The starting design was a 65-residue minibinder with three helices, two of which lay against the target, an unannotated protein (or possibly one domain of it) from an Actinomycetota bacterium. Every structure and outcome described here was computed, and none was measured.

Target sequence: MALTSYIGKSSDQALNELQAAGFSVISTYSFSETQLAGEVLSQNPAGGATADKGSKISLVISKGSQFAFIPNLYSIEEAKAVQSLKDLDLKVVVKKIGKKSVKKVTNISPKVGSKIKRGSTVTITVG

Starting design: MSRARLSEEAYERLYEALREAYREAKRRGVSPERFRRVLEGRLAEYFGPEGPEHAEAMLAAWEAE

In silico complex, binder last:
């Protein structure tokens, strides 16, 4: 029986329909900058290929983007800078240097514009 | 307020990274309409509710190239 292509469709749709058609479905997961989380990225055997009932169909499912970009936070108040990084799913370490009660960002590591993984730590220095 | 999160430098780097993702989406056969939704989500992280307008403008520019 010729397989339907589920590339670009939701994993829930693909799983339900393939299992109902009698296939054994194996799912693995990969990040994608080009497709939404939960969409099928690839399928083996491909759509249009013939497969027997009971055979294995492999899907790779998108986990969505794994990256954020460090915004320019120089001279931004500490509280606003921390919140901006948290909104991007980044962990924040704050270093305070020199003079007391200075609240503005003087350094950012990794540097502005860097592409980093979500959940990574960004260190800001406030002075 | 959300505009204060993106300087010109950070915006340029984001723009170039998203343009590269667009080119990869084309190579993989992802339709412009499917990629628009990805772009909207990414830009909302920086522009909030204005994300879709930015996504539309970027995609229109890239499709015209």

From the binder's first helix, Leu14 and Ala17 rested on target Phe69, and Glu24 and Ala25 on target Thr34. From the second, Phe35, Arg37 and Val38 covered the target loop from Thr34 to Leu36, while Arg34 and Glu45 formed salt bridges with target Glu39 and Arg118, respectively. Binder Arg42 and Tyr46 hydrogen-bonded to the backbone of a target strand, at Phe67 and Phe69. Each variant was compared with the template, the best design up to that point.

## Positions 13 and 35

Changing arginine 13 to histidine and phenylalanine 35 to asparagine decreased predicted affinity. Arg13 had only grazed target Phe69 and Gly113, whereas Phe35 had packed against Thr34. The variant could not be placed reliably, and this result alone did not separate the two substitutions.

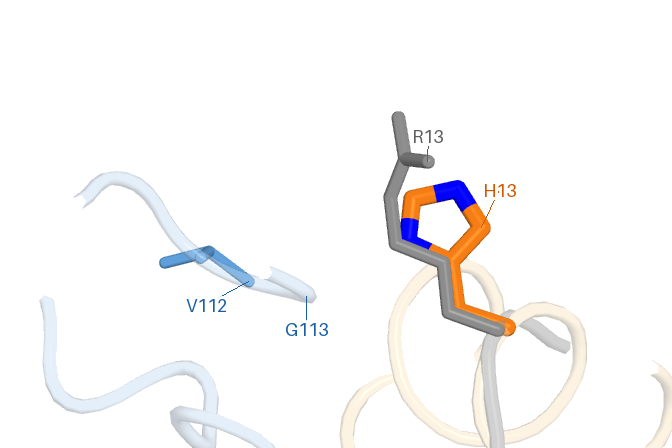
Arginine 13 to histidine, overlaid on the template's pose near target Val112 and Gly113, with the old side chain gray, the new one orange and target residues blue. Here and below, any dashes link polar atoms that lie close in one sampled model; the text goes by what most predictions agree on, which may be fewer bonds.

## Position 25

Predicted affinity fell with alanine 25 to leucine. The alanine had sat directly against target Thr34, and no dependable pose emerged with leucine. There may have been too little room for a larger side chain.

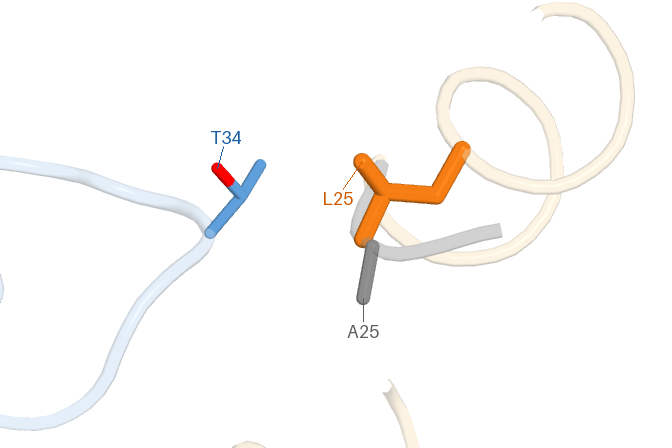
Alanine 25 to leucine, beside target Thr34.

## Positions 38 and 60

Valine 38 to isoleucine, together with alanine 60 to glutamate, lowered predicted affinity and left the binding mode uncertain. Val38 had packed against target Gln35 and Leu36, while Ala60, in the third helix, had no persistent target contact. Crowding at position 38 was plausible, but neither substitution was tested alone.

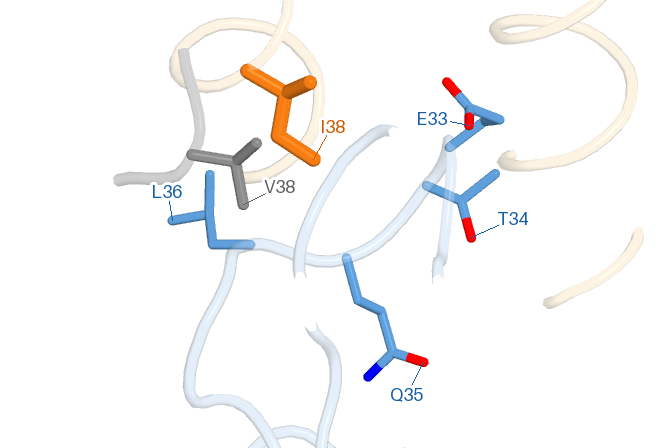
Valine 38 to isoleucine, with target Glu33 through Leu36.

## Position 37

Arginine 37 to tyrosine reduced predicted affinity. The arginine had lain against target Leu36, and the variant found no convincing pose. A rigid ring perhaps followed that surface less well than arginine's flexible chain.

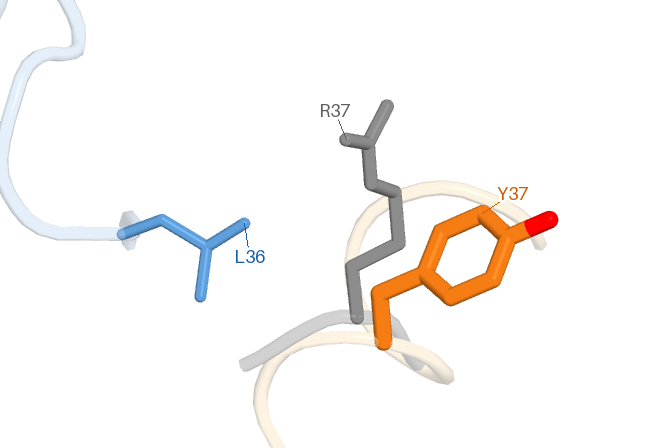
Arginine 37 to tyrosine, beside target Leu36.

## Position 30

With valine 30 to leucine, predicted affinity was essentially unchanged. In a binder loop, the valine had skimmed target Thr34, and leucine brushed both Thr34 and Gln35. Binder Arg28 gained a hydrogen bond to Thr34 without evident benefit, and the substitution was not kept.

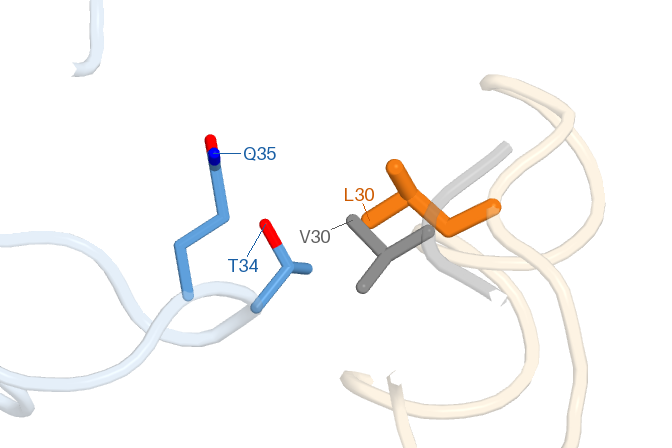
Valine 30 to leucine, near target Thr34 and Gln35.

## Position 21

A decrease in predicted affinity followed alanine 21 to glutamine. Although the alanine had only lightly touched target Glu33 and Thr34, the glutamine variant could not be positioned with confidence. Light contact need not mean spare room.

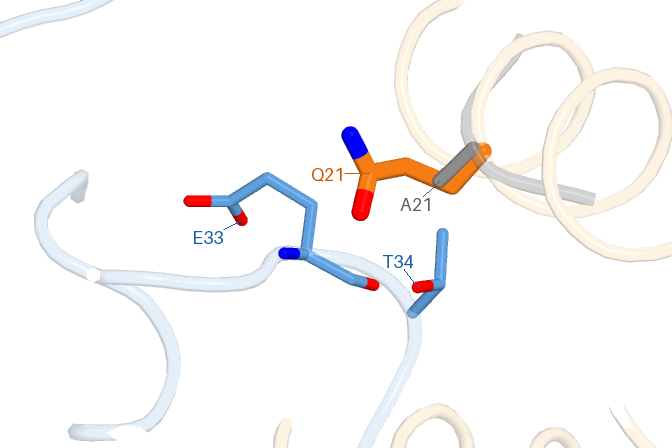
Alanine 21 to glutamine, overlaid on the template's pose near target Glu33 and Thr34.

## Positions 25 and 37

Combining alanine 25 to asparagine with arginine 37 to leucine decreased predicted affinity. The original residues had packed against target Thr34 and Leu36, respectively, and the new arrangement remained unresolved. Either substitution could have been responsible.

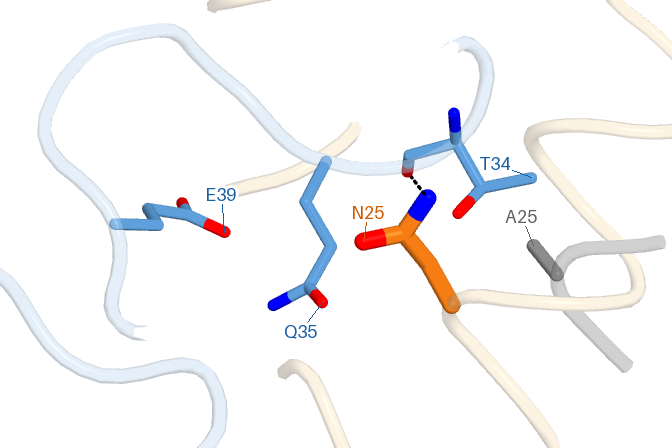
Alanine 25 to asparagine, with target Thr34, Gln35 and Glu39.

## Position 24

Glutamate 24 to arginine brought predicted affinity down. Glu24 had leaned on target Thr34, and the variant lacked a trustworthy pose. The contacts did not explain why reversing the charge was unfavorable.

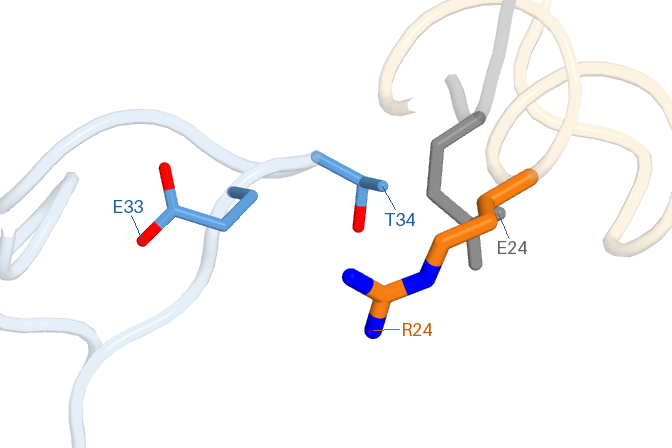
Glutamate 24 to arginine, near target Glu33 and Thr34.

## Position 45

Predicted affinity declined with glutamate 45 to phenylalanine, and no clear pose was obtained. An uncharged ring could not reproduce the salt bridge to target Arg118, which probably accounted for the decline.

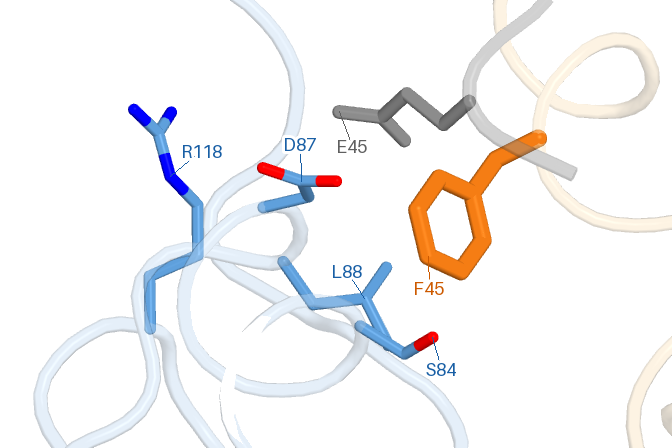
Glutamate 45 to phenylalanine, among target Ser84, Asp87, Leu88 and Arg118.

## Position 42

Arginine 42 to methionine lowered predicted affinity, leaving the placement in doubt. Arg42 had packed against target Ser65 and hydrogen-bonded to the Phe67 backbone, despite the like charge of nearby Arg118. Methionine removed that charge but also the side chain's hydrogen-bond donors, which apparently mattered more.

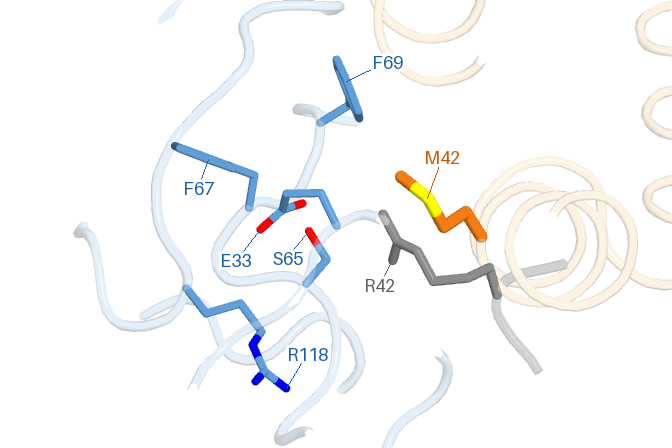
Arginine 42 to methionine, with target Glu33, Ser65, Phe67, Phe69 and Arg118.

## Position 21 again

The variant with alanine 21 to phenylalanine showed decreased predicted affinity and no settled pose. Both a polar and an aromatic replacement had now fared worse than alanine, suggesting that the space beside target Glu33 and Thr34 limited size.

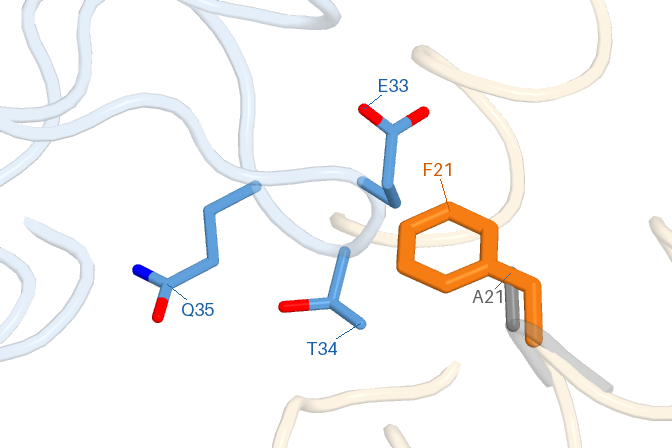
Alanine 21 to phenylalanine, overlaid on the template's pose near target Glu33, Thr34 and Gln35.

## Position 13

On its own, arginine 13 to histidine increased predicted affinity. Where arginine had made glancing contacts, histidine packed against target Phe69 and hydrogen-bonded to the backbone of Gly113. Its compact, polar ring seemed to suit an aromatic surface bordered by accessible backbone. This variant became the template, and by inference phenylalanine 35 to asparagine had caused the earlier pair's decrease.

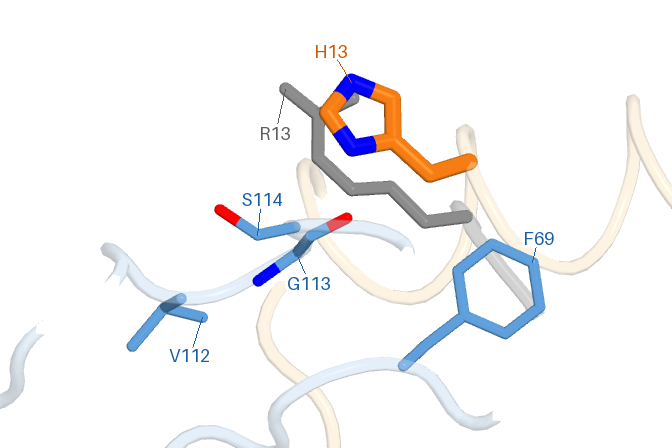
Arginine 13 to histidine, with target Phe69, Val112, Gly113 and Ser114.

## Position 45 again

Glutamate 45 to glutamine sharply decreased predicted affinity, and the pose became unreliable. In the new template, Glu45 had packed against target Leu88 as well as pairing with Arg118. Because glutamine has nearly the same shape, this result pointed more directly than phenylalanine to a need for the negative charge.

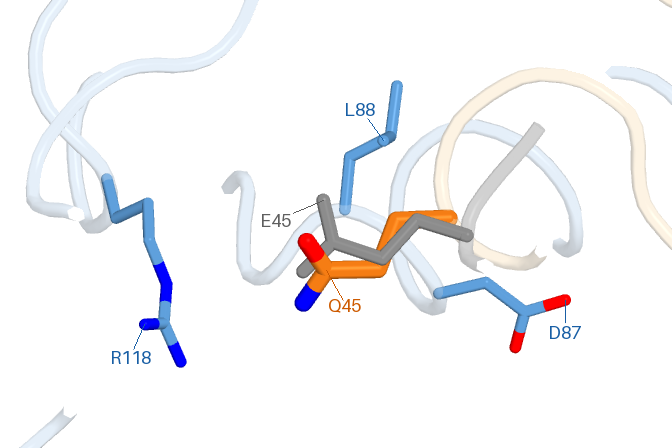
Glutamate 45 to glutamine, near target Asp87, Leu88 and Arg118.

## Positions 4 and 17

Predicted affinity rose when alanine 4 to leucine was paired with alanine 17 to serine. Position 4, in the binder's N-terminal loop, packed against target Pro71 before and after, and position 17 likewise stayed on Phe69. Leucine might have buried more nonpolar surface, but the contacts did not show which substitution helped. Both were carried forward.

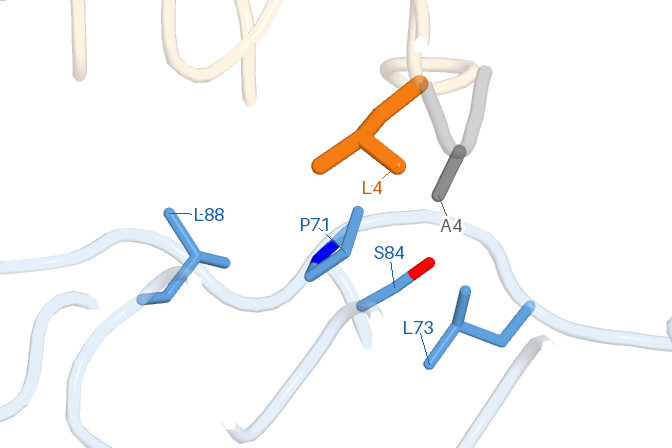
Alanine 4 to leucine, with target Pro71, Leu73, Ser84 and Leu88.

## Position 34

Binder arginine 34 to tyrosine raised predicted affinity. The salt bridge with target Glu39 gave way to packing against Gln35, Leu36 and Glu39, with hydrogen bonds to Glu39 and the Leu36 backbone. Elsewhere, binder Ala10 came to rest on Gly113, while Phe35 lost contact with Thr34, and Glu45 with Leu88. A ring that could both pack and hydrogen-bond appeared to outweigh these losses, and Tyr34 entered the template.

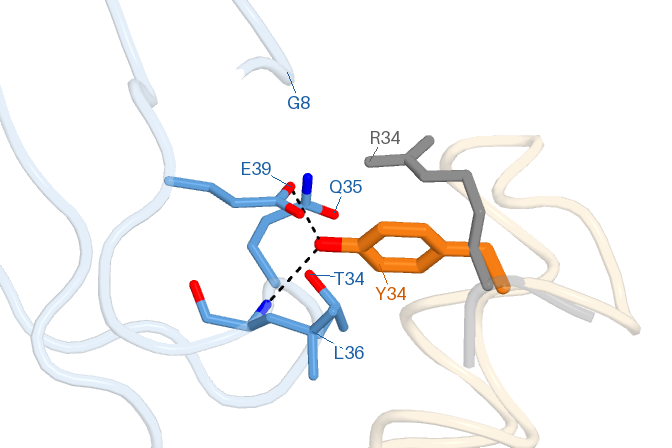
Arginine 34 to tyrosine, with target Gly8, Thr34, Gln35, Leu36 and Glu39.

## Position 13 again

Histidine 13 to asparagine produced an increase in predicted affinity and was retained. Asparagine preserved both the packing on target Phe69 and the hydrogen bond to the Gly113 backbone, so a ring was evidently unnecessary. The smaller amide may have fitted better, although the unchanged contacts left the gain unexplained.

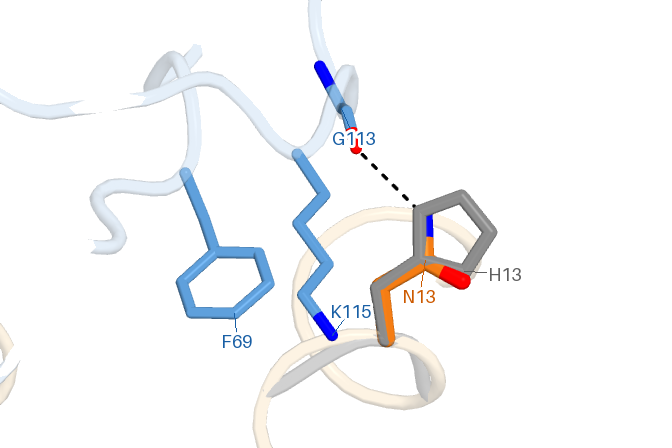
Histidine 13 to asparagine, near target Phe69, Gly113 and Lys115.

## Positions 28 and 34

Arginine 28 to tryptophan, made with tyrosine 34 to phenylalanine, caused a large decrease in predicted affinity and yielded no credible pose. Arg28 had hydrogen-bonded to target Thr34 and Gln35, and Tyr34 to Glu39 and the Leu36 backbone. Losing the guanidinium group, losing the hydroxyl or adding tryptophan's bulk could each have contributed.

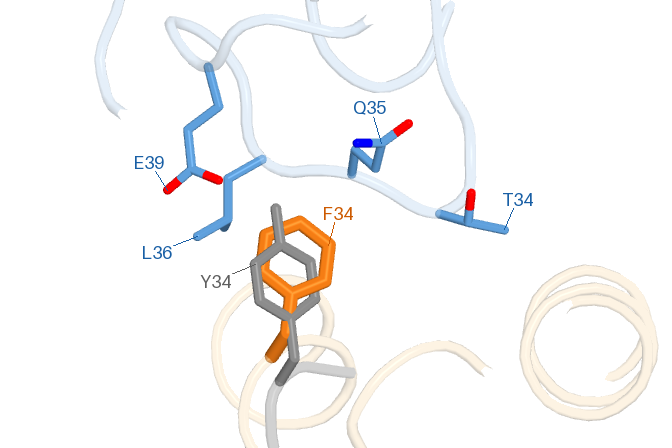
Tyrosine 34 to phenylalanine, overlaid on the template's pose near target Thr34, Gln35, Leu36 and Glu39.

## What the target favored

The best design carried Leu4, Asn13, Ser17 and Tyr34. Its interface was confidently modelled, and its predicted affinity was far above that of the starting design.

Final design: MSRLRLSEEAYENLYESLREAYREAKRRGVSPEYFRRVLEGRLAEYFGPEGPEHAEAMLAAWEAE

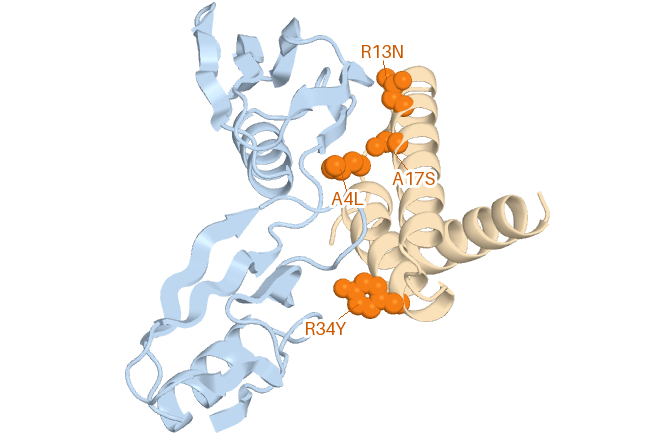
The final complex, with the target pale blue, the binder pale orange and the side chains that differ from the start shown as orange spheres.

The predictions favored side chains that combined close packing with hydrogen bonds to the target's backbone. At binder position 13, this meant a compact polar residue reaching Phe69 and Gly113, with asparagine ahead of histidine and histidine ahead of arginine. At position 34, it meant tyrosine against Gln35, Leu36 and Glu39. Arg42 and Tyr46 bonded to the target strand, though Tyr46 was never varied, and position 45 needed a negative charge opposite Arg118. Leu4 on Pro71 and Ser17 on Phe69 were supported only as a pair.

Around the target loop from Glu33 to Leu36, the predictions favored keeping alanine at binder positions 21 and 25, along with Glu24 and Arg37 and, on evidence from paired substitutions, Arg28, Phe35 and Val38. They argued against enlarging those alanines, neutralizing Glu45, or trading the interface's hydrogen-bonding side chains for nonpolar ones.